Side-chain changes in a minibinder against a Bacillaceae tRNA methyltransferase

The site on this Bacillaceae tRNA methyltransferase posed a problem of mixed chemistry. Its helices displayed phenylalanines and isoleucines among lysines, histidines and other polar residues, so a binder had to cover nonpolar surface while accommodating groups that are costly to remove from water. The structures and binding effects described here were all computed rather than measured, and may be mistaken.

Target sequence: MGHLKIFQKIINHKINSITGRELLKYGKQFQISITNEQAEQIAAHLRGKNVNIFNDGERKNLINELANIVGNKKANEINRLFVSFTK

Starting binder sequence: SLTPEQKEAIVILIDMLIHILIEALQTGMTTMNDALVITYPFFKLVTGHPRKSAIAKKLVKAARRAHENGEGSNETILRKLKVKLQKVVL

This is the structural model for those sequences.
């Protein structure tokens, strides 16, 4: 009951506070290659937006915005990874 | 049954969750009890494996007991739990 809310709160907070360094680390782990400049642009874009990644509409909008930074292919890979582990 | 590719991805996801929880504890965003409470449902979700999930439930309970007994720092307990959960997946 409250477990899902706590999990979502923690994950959403991480997404909205994630650093470029962390993005490079996770990208390497999931084999989604991004440059240092792209990582910093994503981090700056996310900071303060308070996106709820578990809301399909908000997530899709974020993915479209990320596509402007990393290209459609990589943005869609990120979305597909999230969807595959949450459904 | 989990494929080798699924196992590798789940191992990474467990590492990510535990790292996120340690940071959340360090910044006061959560408590150790809440961090442990969400770990089992997460494992069940990503693996979809009843028997492995039953083992994970016991491992999380043991980590909670270690916390209650003061048997290490929150970070140490969570890092040990991470390794144990990853071994269950593999």
């Amino acid at each position: 009951m409250g477990h899902l809310k706590i999990f979502q709160k923690i994950i959403n907070h991480k997404i909205n506070s994630i650093t470029g360094r962390e993005l490079l680390k996770y990208g390497k782990q999931f084999q989604i290659s991004i440059t240092n400049e792209q990582a910093e642009q994503i981090a700056a874009h996310l900071r303060g937006k308070n996106v709820n990644i578990f809301n399909d509409g908000e997530r899709k909008n974020l993915i479209n915005e990320l596509a402007n930074i990393v290209g459609n292919k990589k943005a869609n890979e990120i979305n597909r990874l999230f969807v595959s582990f949450t459904k | 049954s989990l494929t080798p590719e699924q196992k590798e991805a789940i191992v990474i996801l467990i590492d990510m969750l535990i790292h996120i929880l340690i940071e959340a504890l360090q910044t006061g965003m959560t408590t150790m009890n809440d961090a442990l409470v969400i770990t089992y449902p997460f494992f069940k979700l990503v693996t979809g494996h009843p028997r492995k999930s039953a083992i994970a439930k016991k491992l999380v309970k043991a980590a909670r007991r270690a916390h209650e007994n003061g048997e290490g720092s929150n970070e140490t307990i969570l890092r040990k739990l991470k390794v144990k959960l990853q071994k269950v997946v593999l």

The 90-residue minibinder faced the target with two helices and the loop between them. Each round was compared with the baseline, meaning the best design up to that point, and every change was made in the binder.

Round 1 introduced Ala9Tyr in the first helix, where alanine had only grazed target Phe30 and Phe85. The result was a large improvement in predicted binding. The tyrosine lay against target Phe30 and Ser84 and hydrogen-bonded to the serine, while binder Met16 and Phe42 gained contact with target Phe85, and binder Leu45 with target Lys87. The ring probably filled space that a methyl group could not reach. Tyr9 was carried forward.

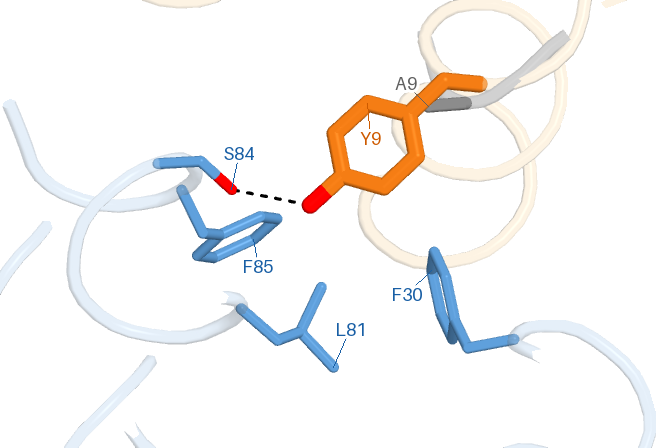
Ala9Tyr beside target Phe30, Leu81, Ser84 and Phe85, with the old side chain gray, the new one orange and target residues blue. Throughout, dashed lines are the polar contacts of just the one model drawn; the discussion ignores those that don't recur across predictions.

Round 2 tested Tyr9Thr, replacing the ring that met target Phe30 and Ser84. Predicted affinity was lower than the baseline's. Threonine made no lasting target contact, and binder Met16 lost its packing against target Phe85. A hydroxyl on a short side chain was apparently no substitute for tyrosine's reach and surface, and Tyr9 stayed.

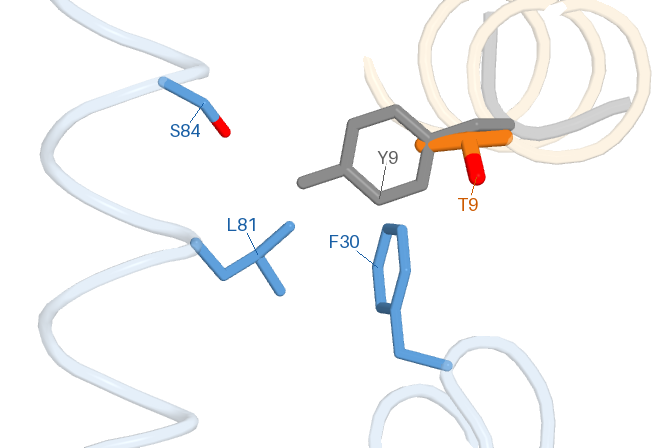
Tyr9Thr with target Phe30, Leu81 and Ser84.

Round 3 made His19Pro in the first helix, at a residue that only brushed target Lys25. The change was predicted to reduce affinity greatly and was dropped. Proline had no steady contact with the target, but so little contact had been lost that the likelier cause lay within the binder. Proline lacks the backbone amide hydrogen that a helix uses for hydrogen bonding, and may have disturbed this one.

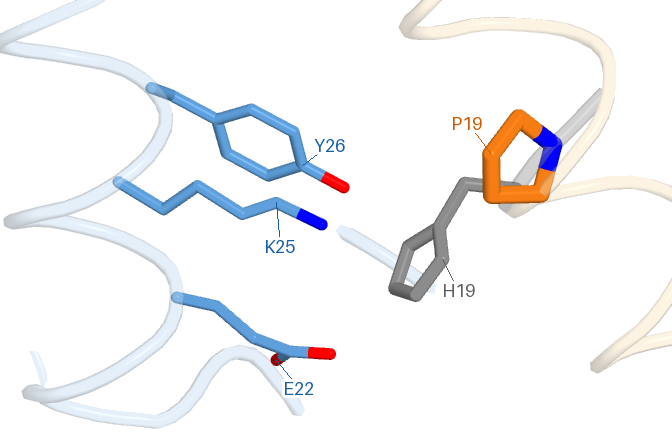
His19Pro near target Glu22, Lys25 and Tyr26.

Round 4 moved to the second helix with Leu45Arg, where leucine had rested against Lys87 in a target loop. Following the change, the complex showed greatly improved binding in the prediction. Arginine packed against target Phe85 and Lys87 and hydrogen-bonded to the backbone of Ser84 and Phe85. Carbonyls at the end of a helix often lack partners, which plausibly suited a long, positively charged donor. Binder Leu13, Ile20 and Ala24 also gained contact with target Ser84, Ile11 and Ile10, respectively, although binder Tyr9 lost its hydrogen bond to Ser84. Arg45 joined the baseline.

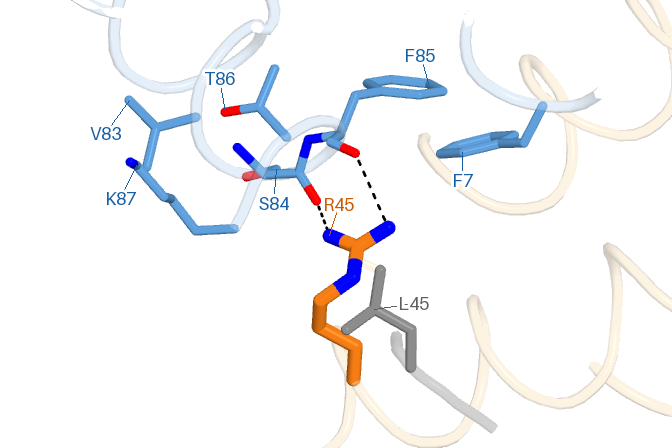
Leu45Arg with target Phe7 and the stretch from Val83 to Lys87.

Round 5 examined Asp34Leu in the second helix, where aspartate lay against target Ile6. Predicted recognition of the target was far poorer than in the baseline, so Asp34 was kept. Although more hydrophobic, leucine formed no stable contact with the target. Losing the contact with target Ile6 may have contributed in this background, but it did not readily explain so large a decline.

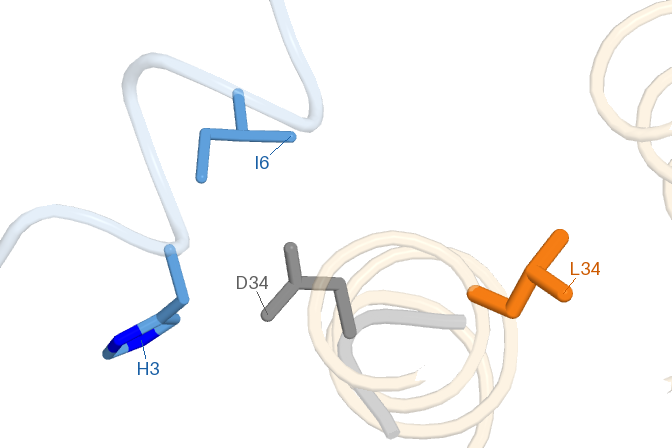
Asp34Leu beside target His3 and Ile6.

Round 6 tried Phe42Trp, enlarging a ring on the second helix that touched target Phe7 and Phe85. The variant was predicted to bind about as tightly as the baseline and was not adopted. Tryptophan kept those contacts and hydrogen-bonded to the backbone of target Phe85, a residue that binder Leu17 now also reached. However, binder Arg45 lost its hydrogen bonds to the target backbone and its packing against Phe85, so gains and losses may have cancelled.

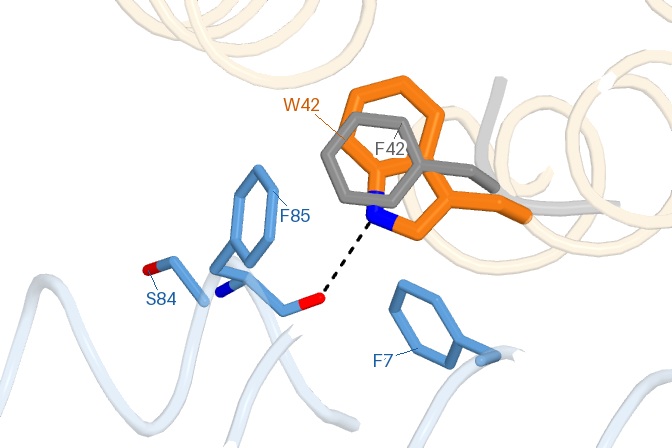
Phe42Trp with target Phe7, Ser84 and Phe85.

Round 7 introduced Leu13Phe in the first helix, where leucine sat against target Phe30, Ser84 and Phe85. This produced no clear shift in predicted binding. Phenylalanine touched the same residues. Binder Leu17 gained contact with target Phe7 and Phe85, binder Leu21 replaced Ala24 against target Ile10, and binder Arg45 stopped packing against target Phe85. The extra bulk seemed mainly to redistribute packing, and Leu13 remained.

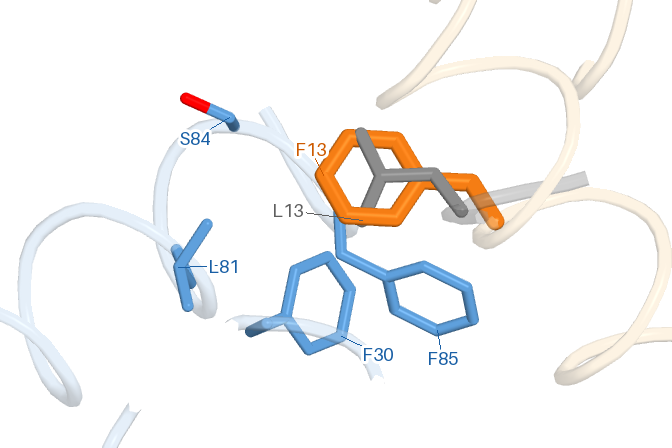
Leu13Phe among target Phe30, Leu81, Ser84 and Phe85.

Round 8 combined His19Asp/Pro41Asp. In this baseline His19 had no persistent target contact, and Pro41, in the second helix, only skimmed target Met1. Predicted affinity was higher, and both changes were carried forward. Asp19 formed a salt bridge with target Lys25, whereas Asp41 lightly touched target His3. Binder Leu17 gained packing against target Phe7 and binder Asp34 against target His3, while binder Arg45 lost it against target Phe85. Either the charge pairing or the removal of a helical proline could have helped, but neither change was tested alone.

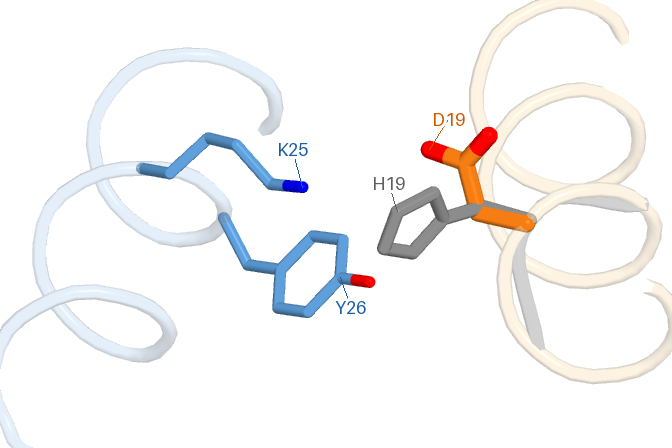
His19Asp beside target Lys25 and Tyr26.

Round 9 made Ile12Val, trimming a side chain on the first helix that leaned on target Gln29 and Phe30. The change was computed to be roughly neutral for affinity. Valine reached the same residues, suggesting that isoleucine's extra carbon added little here. The baseline kept Ile12.

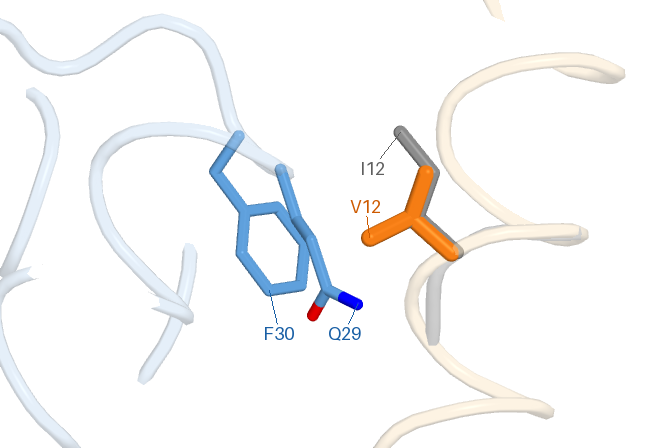
Ile12Val with target Gln29 and Phe30.

Round 10 tested Leu21Ile in the first helix, where leucine made only glancing contact with target Ile10. After the change, the modelled complex showed essentially unchanged binding. Isoleucine had no regular partner on the target, and there was probably little to lose at so marginal a position. Leu21 was retained.

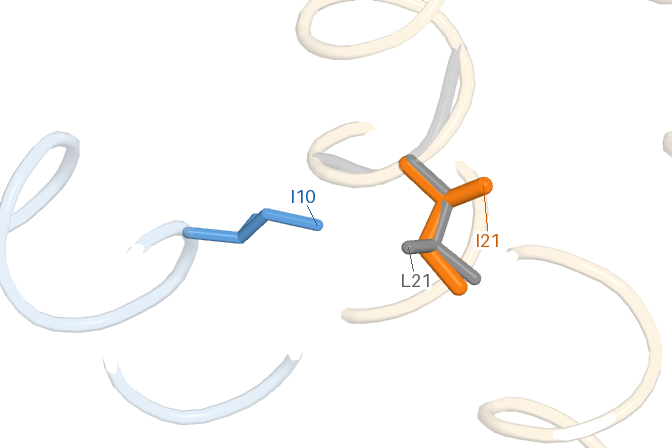
Leu21Ile near target Ile10.

Round 11 examined Asp34His. By then the aspartate hydrogen-bonded to target His3 and packed against both His3 and Ile6. Predicted recognition was about equal to the baseline's, and the change was not kept. Histidine preserved the packing without the hydrogen bond, while binder Leu17 and Ile38 lost contact with target Phe7 and Ile6, respectively. The hydrogen bond therefore appeared dispensable in this background.

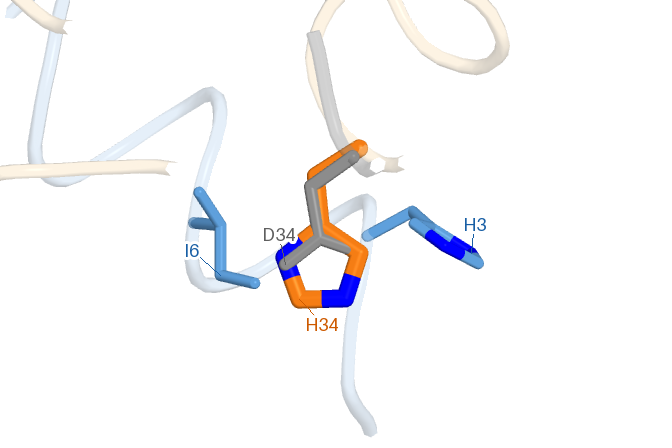
Asp34His with target His3 and Ile6.

Round 12 tried Leu21Val, shortening the residue at the fringe of target Ile10. This variant was expected to bind about as tightly as the baseline. Valine, like isoleucine, did not engage the target consistently, which suggested that the choice among these aliphatic side chains mattered little. Leu21 again stayed.

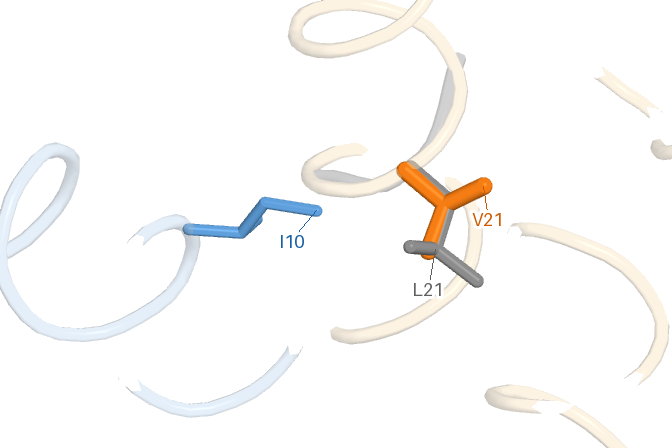
Leu21Val beside target Ile10.

Round 13 introduced Asp15Tyr in the first helix, replacing a carboxylate that hydrogen-bonded to target Gln29. No appreciable shift in predicted binding followed. Tyrosine found no steady partner, and the salt bridge between binder Asp19 and target Lys25 also disappeared. Such polar interactions compete with water and may have been worth little, a further reason not to credit that bridge alone for round 8. Asp15 was kept.

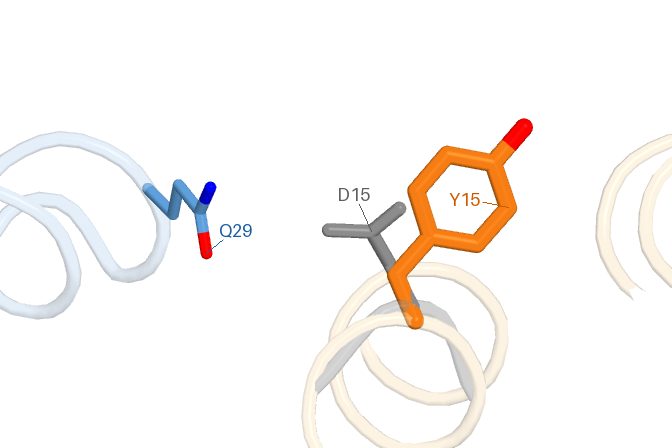
Asp15Tyr near target Gln29.

Round 14 made Ala24Lys late in the first helix, where alanine sat against target Ile10. Computed affinity fell below the baseline's, and the change was discarded. Lysine still touched target Ile10 and added a hydrogen bond to His13, but binder Ile20 and Asp34 lost their packing against target Ile11 and Ile6, respectively. The long side chain may have displaced neighbouring surfaces, and its charge may have been unwelcome near target Lys14.

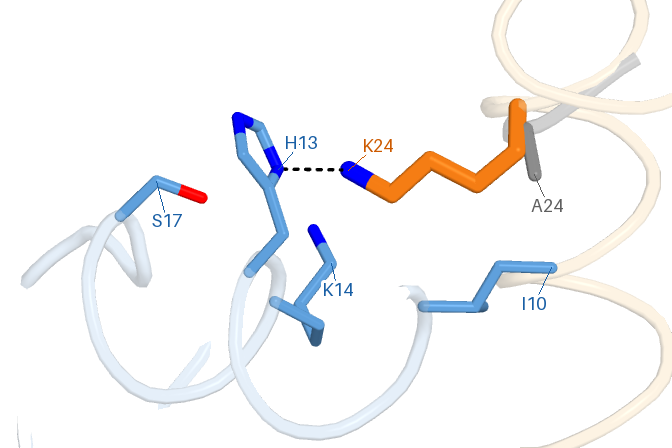
Ala24Lys with target Ile10, His13, Lys14 and Ser17.

Round 15 repeated Asp34Leu, now in a baseline carrying Asp19 and Asp41, where Asp34 touched target Ile6 and hydrogen-bonded to His3. This time the change was predicted to be about neutral for affinity. Leucine packed against target His3, and binder Asp41 gained a hydrogen bond to that histidine, while binder Leu17 and Ile38 lost contact with target Phe7 and Ile6. Asp41, absent in round 5, may have compensated by offering the histidine another polar partner. Asp34 remained in the baseline.

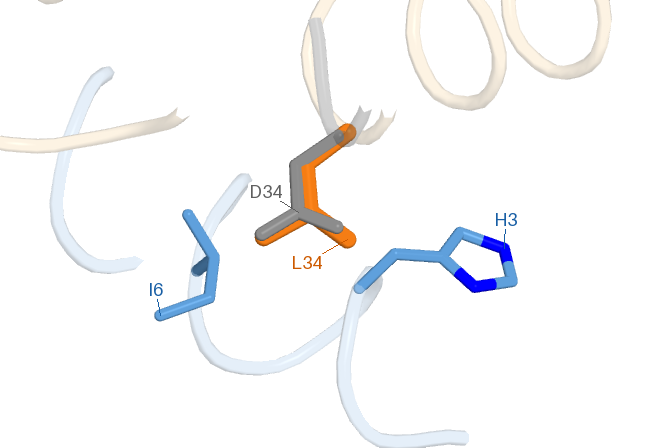
Asp34Leu alongside target His3 and Ile6.

Round 16 tested Met16Tyr in the first helix, where methionine nestled among target Tyr26, Phe30, Leu81 and Phe85. With this change, the complex showed impaired binding in the prediction. Tyrosine packed against target Tyr26, Gln29 and Phe30 and hydrogen-bonded to Gln29 and the Tyr26 backbone, but no longer reached Leu81 or Phe85. The rigid ring probably could not follow the flexible methionine into this nonpolar cluster, and the new hydrogen bonds did not appear to repay the loss. Met16 was retained.

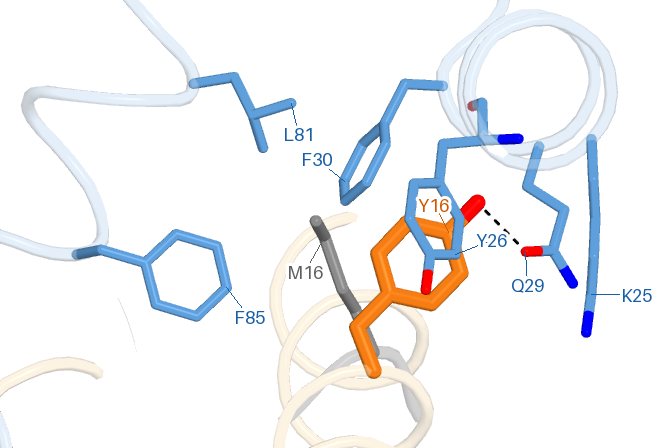
Met16Tyr among target Lys25, Tyr26, Gln29, Phe30, Leu81 and Phe85.

Round 17 examined Glu23Arg in the first helix. The glutamate formed a salt bridge with target Lys14 but also lay near the like charge of target Glu22. Predicted recognition roughly matched the baseline's, and the change was not adopted. Arginine settled on no target residue, so the loss of an attraction may have been balanced by relief from a repulsion.

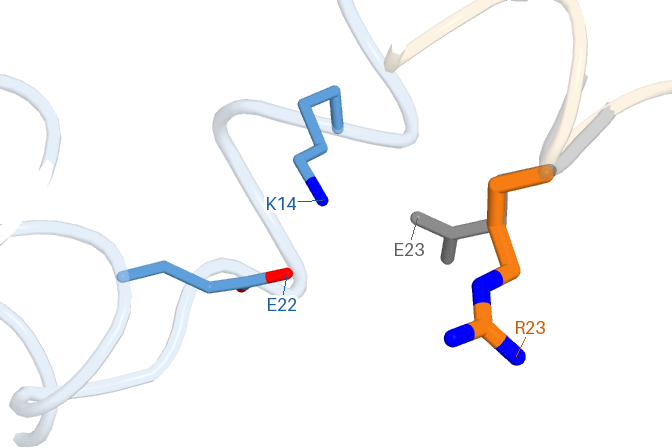
Glu23Arg with target Lys14 and Glu22.

The best design overall carried Ala9Tyr/His19Asp/Pro41Asp/Leu45Arg. It was predicted to bind far better than the starting design, and its interface was modelled with confidence.

Final binder sequence: SLTPEQKEYIVILIDMLIDILIEALQTGMTTMNDALVITYDFFKRVTGHPRKSAIAKKLVKAARRAHENGEGSNETILRKLKVKLQKVVL

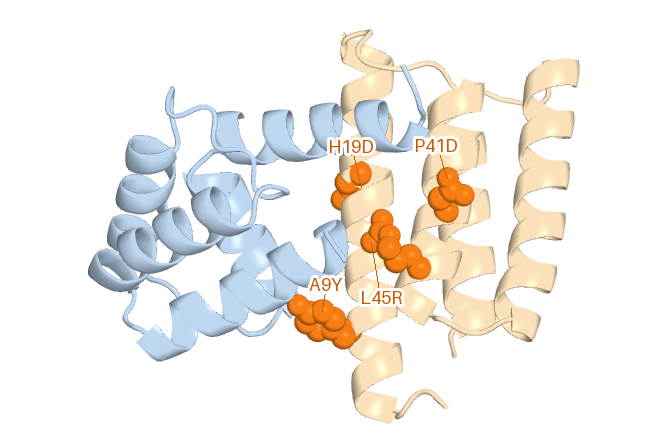
The whole final complex, with the target pale blue, the binder pale orange and the side chains that differ from the start as orange spheres.

Taken together, the predictions most strongly favored a large aromatic side chain at binder position 9 and a long, cationic hydrogen-bond donor at position 45. In the final model, binder Tyr9 lay against target Phe30 and Arg80 and hydrogen-bonded to the Leu81 backbone, while binder Arg45 engaged the backbone of target Ser84 and Phe85. The predictions also preferred flexible methionine to tyrosine at binder position 16, small alanine to lysine at 24, and aspartates at 19 and 41 as a pair. Nonpolar binder residues at 12, 13 and 42 covered the target's phenylalanines and tolerated modest changes in size.

Binder positions 15, 21 and 23 accepted the changes tried, whereas position 34 accepted leucine only once the aspartate pair was present. The predictions argued against a short side chain at position 9, a helical proline at 19, and larger residues at 16 or 24 that gained hydrogen bonds at the expense of nonpolar packing.